# Side-chain changes in an antibody Fv against ribosomal protein uL22

The target was large ribosomal subunit protein uL22 from the Microgenomates group.

Target sequence: MQVKAEAKYLPISPRKVRLVADLIRGKSMGESLVLLENIPKKGAYFLKKLIYSASANAVNNLNLKEENLVVNQLLVDEGPRVKRMDKSHGARFNRGIIRKRTSHVKVILEERKNK

Starting Fv, numbered sequentially along each chain: VH: QVQLQQSGAELVKPGASVKLSCKASGYDFTDHTLYWVKQRPGQGLEWIGEIYVGDGDTNFNEKFKSKATLTVDKSSSTAYMQLSSLTSEDSAVYYCTRDAGLEYWGQGTLVTVSA VL: DIQMTQSPASLSVSVGETVTITCRASENESFLFAWYQQKQGKSPQLLVYATKYLADGVPSRFSGSGSGTQYSLKINSLQSEDFGSYYCQHINFETITFGGGTKLEIK

The predicted pose of the binder on its target:
């Protein structure tokens, strides 16, 4: 049994998210949440929210047990770049455009079989 | 199970180029970043660069930007590193590894640059 | 660019002793920190990731700690199979940097 969740247009670059995603891919929900709580970075915050949302759906809507869930897939794709005005340019604001990277993240949780 | 099988030892002349391979198995090749690491005899480890297989995006140690080229062939699940303009300083074992945690390492490829 | 200063460069100790290896980063911008063991003629093996978590199969006599610019690997009750080289690794959003290594020899 698989449960999916997706977050798009996250205001963080794909590389920054992938660095965190690599640590939790293949781990149980419990291990993943513990790791993410100990990383004080935006990537960990966004991934924690996403996998918690997927876990809540699995428990509440499919009657799965959280202890049986594993982070099976964690896909991090580049989203569109969004503009932000450079407000720190002392001479003038009118020509400072910064393009920030965004990310799309999909998580697939899978119920592991009991031994 | 995850395996990274690297190509065999190379003996090359100064000024030449060499292309090393890293064949992946046991996982979805396109969802991961592959890293390349250099180790000269009796010395420590140096990060060369990385490639995200999904879109081919690369990031390099500045020292190696003009030395190394990273590519992937998704159909054969193989990553490649080409080293150009070889000198004796390029004589080393080269490793490929998967994901930022660097948990899965290939067996290494010895490159010897000798006149 | 981050500089990693790993100490000591080499160490000879007896089985049963406790060893501490340290790494100092030149800047406080660590995102992830890890420790590797490398036996002669073998690929490096991950020991510790995210500062303090043991990789699968790593004995509990290994422990990692640190924050900011200072990180340590501790090996309690050293065993004969623990000899080899040890490397710290610092990852930030731009680069990956290894320490210079510590060669651990067992008397």

All structures and binding effects below were predicted by computation, and none was measured in an experiment.

## Round 1: VL F31K+I91T

VL F31K+I91T greatly reduced predicted binding. VL Phe31 in CDR-L1 had rested against target Leu19, Val20, Ile39 and Lys41, while VL Ile91 in CDR-L3 also met that leucine. The variant could not be placed reliably. Putting charged and polar groups against a mostly hydrophobic patch was probably costly, though neither change was tested alone. The starting Fv remained the working design.

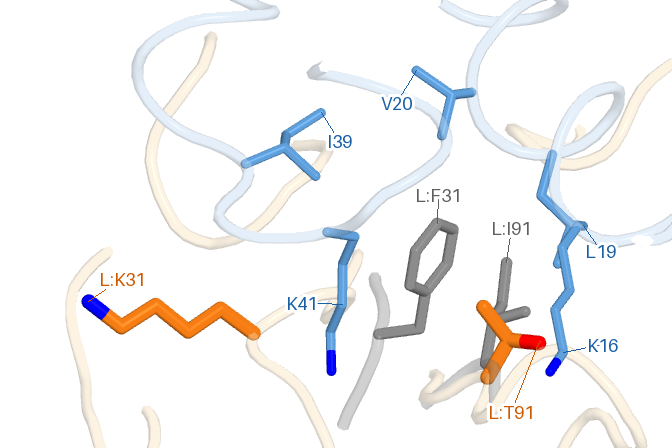
VL F31K+I91T overlaid on the earlier pose, with old side chains in gray, new ones in orange, and target Lys16, Leu19, Val20, Ile39 and Lys41 in blue. Only one of the repeated predictions is pictured each time, with dashes for its possible hydrogen bonds; the discussion ignores those that don't recur across predictions.

## Round 2: VL Y53W+E94K

Predicted binding was reduced with VL Y53W+E94K, and the pair was dropped. In CDR-L2, VL Tyr53 had contacted target Leu35 and hydrogen-bonded to Asn38. Tryptophan lay against target Val34 and Leu35 but no longer engaged Asn38. VL position 94 only grazed target Arg15 with either residue. A poorly fitting larger ring or a positive charge near that arginine could have been responsible.

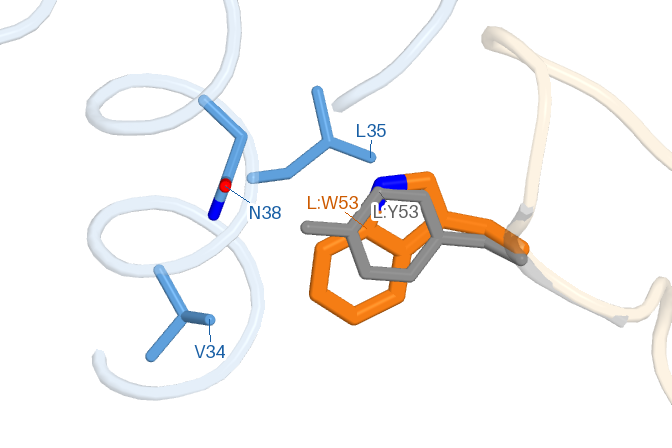
VL Y53W with target Val34, Leu35 and Asn38.

## Round 3: VH D99P

VH D99P sharply reduced predicted binding and was discarded. VH Asp99 in CDR-H3 had formed a salt bridge with target Arg25 while lying against the like-charged Asp22. Proline left no dependable binding pose. It removes the charge and restricts the backbone, so it may have distorted the loop.

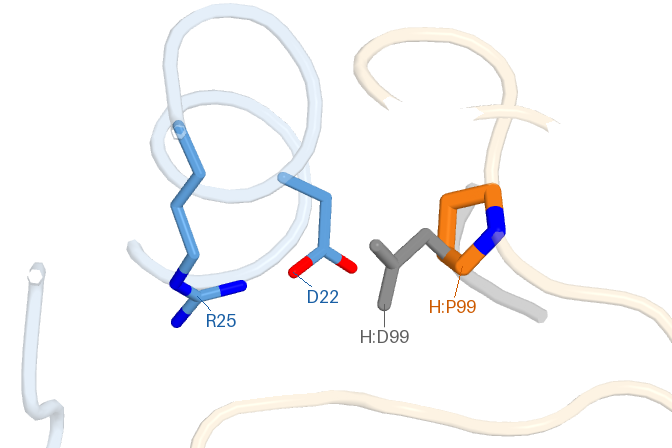
VH D99P with target Asp22 and Arg25.

## Round 4: VH Y35F + VL Y49D

Together, VH Y35F + VL Y49D left predicted binding essentially unchanged, and neither was kept. VH position 35 in CDR-H1 only brushed target Leu19 and Asp22 with either ring. At VL framework position 49, packing against target Lys27 and Leu35 gave way to a salt bridge with Lys27, possibly an even trade.

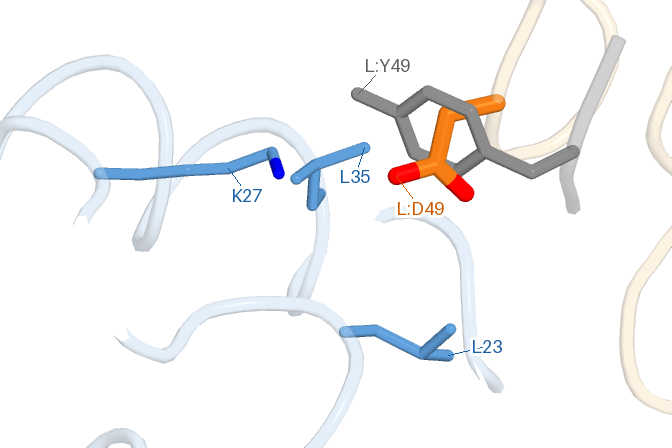
VL Y49D with target Leu23, Lys27 and Leu35.

## Round 5: VL L32M

VL L32M improved predicted binding and entered the working design. Both side chains at this CDR-L1 position packed against Leu23 on a target helix, while neighbouring VL Phe31 lost its contact with target Lys41. The flexible, unbranched methionine may have fitted more comfortably, but the contacts alone did not explain the gain.

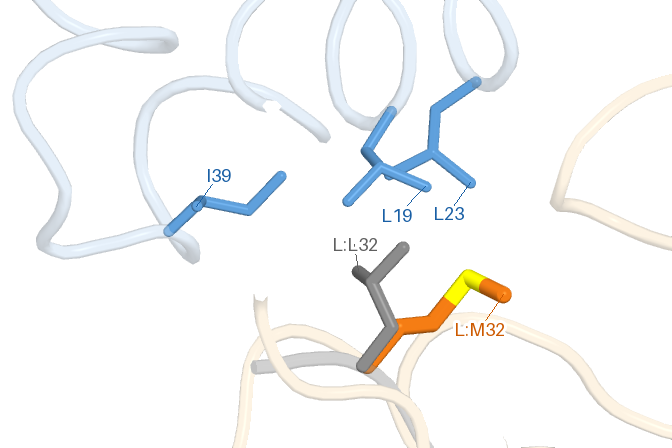
VL L32M with target Leu19, Leu23 and Ile39.

## Round 6: VL A50L+F93I

A large reduction in predicted binding followed VL A50L+F93I, so both were dropped. VL Ala50 in CDR-L2 had scarcely reached target Leu35, whereas leucine contacted Leu23, Leu35 and Ile39. In CDR-L3, VL Ile93 kept the backbone hydrogen bond to target Arg15 and the contact with Lys16, but lost phenylalanine's reach to Leu19 and Lys41.

Other contacts shifted too, including a new salt bridge from VH Asp57 to target Arg18. The added contacts apparently could not offset what was lost.

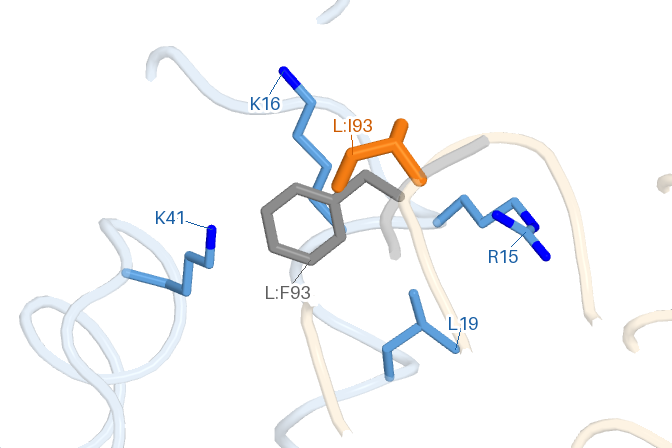
VL F93I with target Arg15, Lys16, Leu19 and Lys41.

## Round 7: VL S30E

On its own, VL S30E reduced predicted binding and was set aside. The CDR-L1 serine had lightly touched target Lys41, and glutamate found no lasting partner. A nearby lysine was thus no guarantee of a salt bridge, although so small a contact change did not explain the decline.

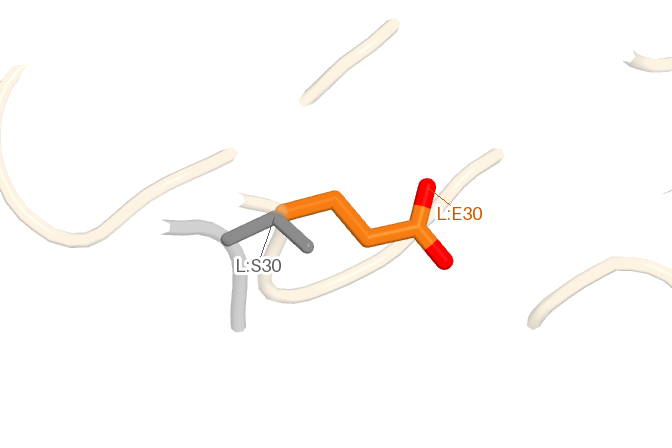
VL S30E, with no target residue near enough to draw.

## Round 8: VH E50Q+D57E

The CDR-H2 pair VH E50Q+D57E reduced predicted binding and was not kept. VH Glu50 had formed a salt bridge with target Arg15, while neutral glutamine made no stable contact. VH position 57 paired with target Arg101 as either acid. The lost bridge was the likelier cause, though the changes were not separated.

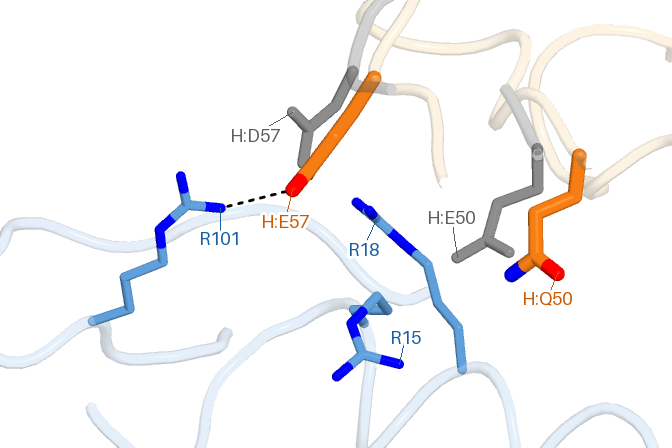
VH E50Q+D57E with target Arg15, Arg18 and Arg101.

## Round 9: VH H32Y

Predicted binding was greatly reduced by VH H32Y, which was rejected. VH His32 in CDR-H1 had leaned on target Arg25. Tyrosine kept that contact and added a hydrogen bond to the arginine's backbone, so the contacts did not account for the loss. The larger ring may have been hard to accommodate.

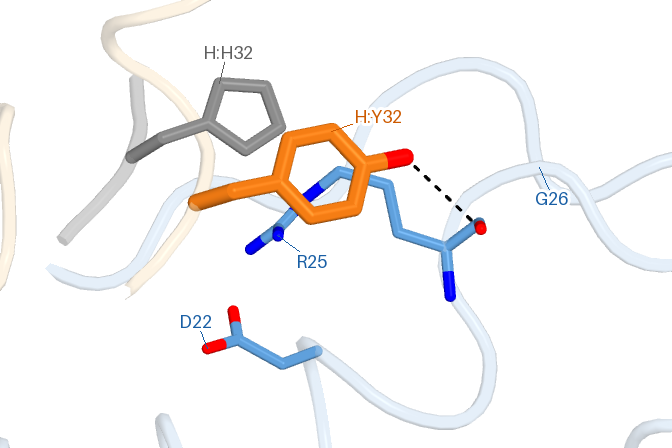
VH H32Y with target Asp22, Arg25 and Gly26.

## Round 10: VH Y35H

VH Y35H reduced predicted binding, leaving the working design as it was. Tyrosine's marginal contact with target Leu19 and Asp22 disappeared, although VL Phe31 regained target Lys41. Since phenylalanine had been tolerated within the round 4 pair, this position may favor a large, fairly hydrophobic ring that supports the surrounding loops.

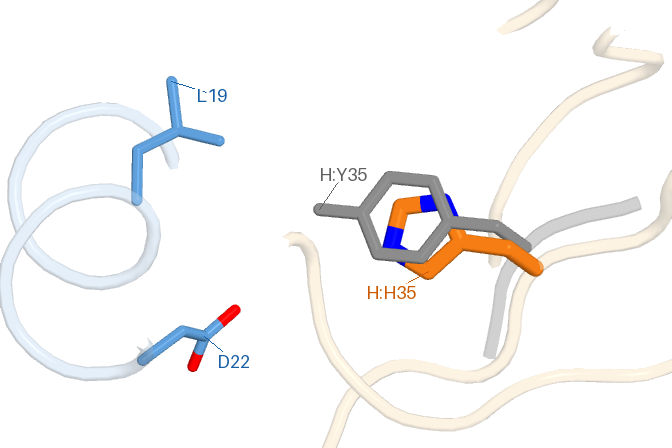
VH Y35H with target Leu19 and Asp22.

## Round 11: VH D99N

With VH D99N, predicted binding was reduced, so aspartate stayed. Asparagine still touched target Asp22 and removed the like-charge pairing, but gave up the salt bridge to Arg25. VH Asp31 gained a backbone hydrogen bond to that arginine. In this design, the negative charge seemed worth more than the repulsion it brought.

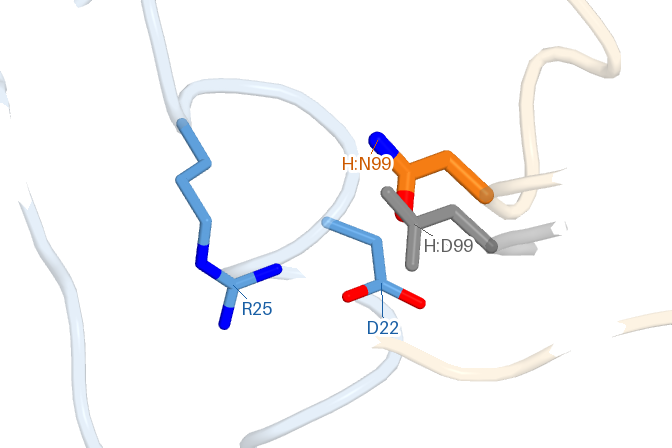
VH D99N with target Asp22 and Arg25.

## Round 12: VH H32Y+D99G

The combination VH H32Y+D99G reduced predicted binding and was dropped. VH Tyr32 rested on target Arg25 as histidine had, while VH Gly99 made no persistent contact. VH Asp31 shifted from target Leu75 to Arg25, and the VH Thr33 backbone bonded to target Asp22. The loss was smaller than with H32Y alone, perhaps because glycine gave the tyrosine room.

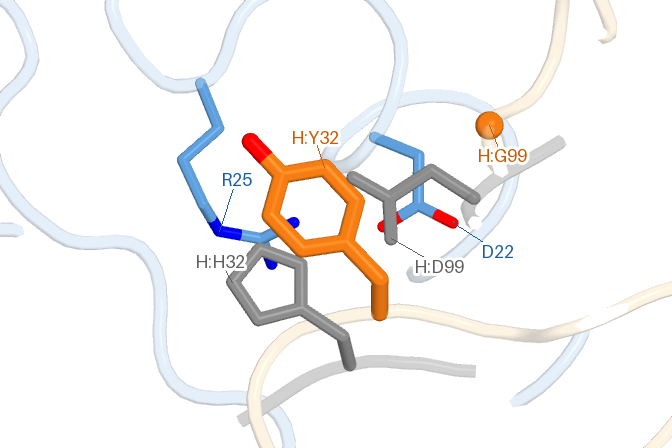
VH H32Y+D99G with target Asp22 and Arg25.

## Round 13: VL F93I

VL F93I alone greatly reduced predicted binding and was discarded. Again, isoleucine held on to target Arg15 and Lys16 but lost Leu19 and Lys41, and VL Tyr49 stopped packing against target Lys27. This change was therefore enough to produce a loss like that of round 6. Hydrophobicity apparently could not substitute for the ring's reach and flat shape.

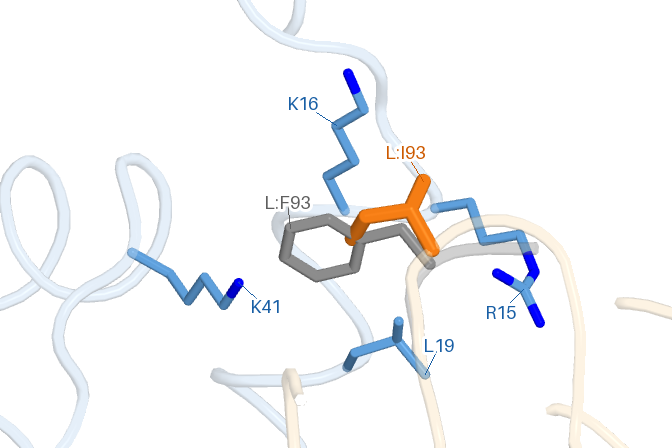
VL F93I with target Arg15, Lys16, Leu19 and Lys41.

## Round 14: VH G101K + VL Y53F

Predicted binding improved with VH G101K + VL Y53F, and both joined the working design. VH Gly101 in CDR-H3 had lacked a stable contact. Lysine reached target Leu23, presumably through its long hydrocarbon stem, despite approaching the like-charged Lys27.

VL Phe53 stayed against target Val34 and Leu35, and replaced tyrosine's hydrogen bond to Asn38 with packing. VL Lys52 now bonded to that asparagine, and VL Tyr49 switched from packing to hydrogen bonding with target Lys27. Either change, or both, could have brought the gain.

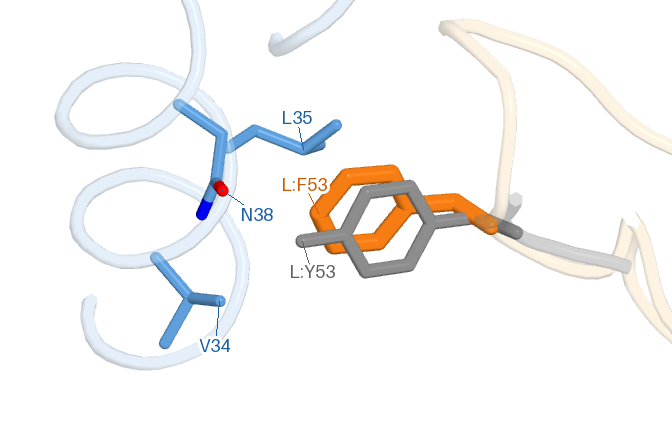
VL Y53F with target Val34, Leu35 and Asn38.

## Round 15: VH A100S + VL S30E

VH A100S + VL S30E improved predicted binding, and the pair was carried forward. VH Ser100 in CDR-H3 preserved alanine's packing against target Leu19 and Asp22 and its backbone hydrogen bond to Asp22, while the hydroxyl bonded to the Leu19 backbone. VL Glu30 turned a glancing contact with target Lys41 into a hydrogen bond through its own backbone. VH Lys101 also bonded to the backbone of target Asp22.

Round 7 made A100S the more plausible contributor, but it was never tested alone and the working design had since changed.

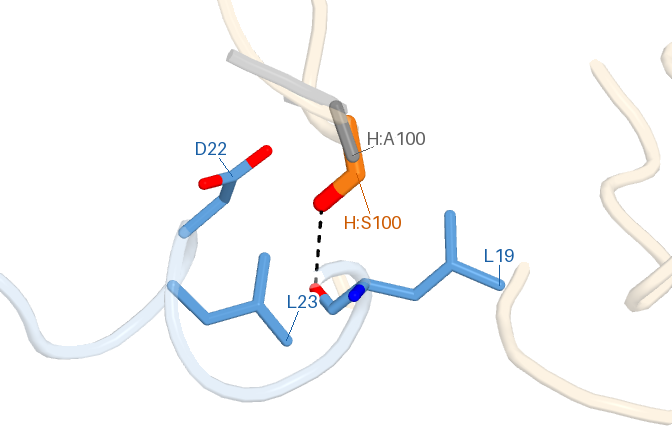
VH A100S with target Leu19, Asp22 and Leu23.

## Round 16: VH G54Y

Predicted binding was about unchanged after VH G54Y, which was not adopted. Where the CDR-H2 glycine had made no lasting contact, tyrosine lay against target Leu75 and Asp77, and VH Tyr52 gained contacts with target Val76. Extending onto this strand brought no net benefit, possibly because losing glycine's flexibility had a cost.

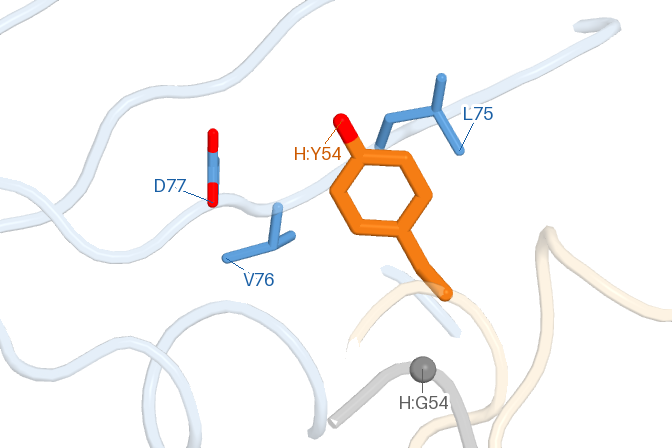
VH G54Y with target Leu75, Val76 and Asp77.

## Round 17: VL N92D

VL N92D made no appreciable difference to predicted binding and was left out. The CDR-L3 asparagine had no consistent target partner in the working design, and aspartate merely skimmed target Leu19. VL Phe31 lost contact with target Leu23, with no evident net cost.

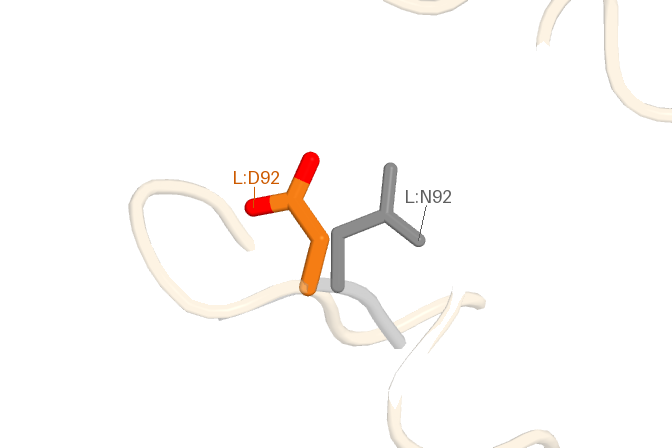
VL N92D, with no target residue close enough to show.

## The resulting design

The best design overall came from round 15 and carried VH A100S+G101K and VL S30E+L32M+Y53F. Its predicted binding was greatly improved over the start, and its interface was modelled with confidence.

Final sequence: VH: QVQLQQSGAELVKPGASVKLSCKASGYDFTDHTLYWVKQRPGQGLEWIGEIYVGDGDTNFNEKFKSKATLTVDKSSSTAYMQLSSLTSEDSAVYYCTRDSKLEYWGQGTLVTVSA VL: DIQMTQSPASLSVSVGETVTITCRASENEEFMFAWYQQKQGKSPQLLVYATKFLADGVPSRFSGSGSGTQYSLKINSLQSEDFGSYYCQHINFETITFGGGTKLEIK

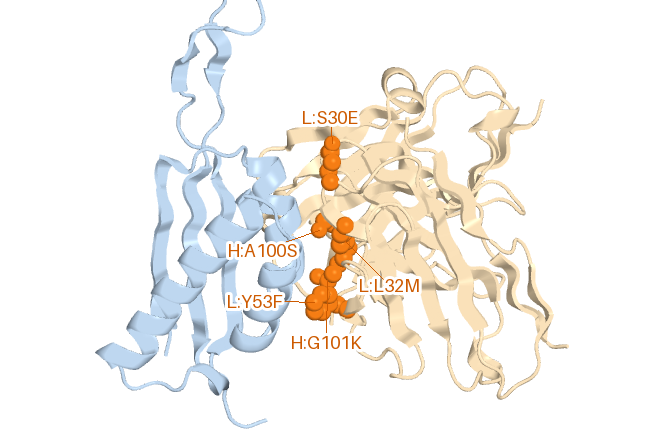
The whole final complex, with the target in pale blue, the binder in pale orange, and side chains that differ from the start as orange spheres.

## What this target wants from a binder

The predictions favored hydrophobic cover over the target's helical Leu19, Val20 and Leu23, supplied by VL Phe31, Met32 and Phe93. VL Phe53 covered a second patch at target Val34, Leu35 and Asn38. In CDR-H3, a small hydrogen-bonding serine at VH 100 and a long lysine at VH 101 suited the surface, although these, like VL Phe53 and Glu30, were gained only in pairs.

The predictions also favored keeping acids at VH 50, opposite target Arg15, and at VH 99, even though the latter's salt bridge to target Arg25 was absent from the final model.

They disfavored charged and polar replacements made together at VL 31 and 91, isoleucine at VL 93, tyrosine at VH 32, histidine at VH 35 and proline at VH 99. Extra contacts alone were a poor guide, since several variants gained them with no improvement in predicted binding.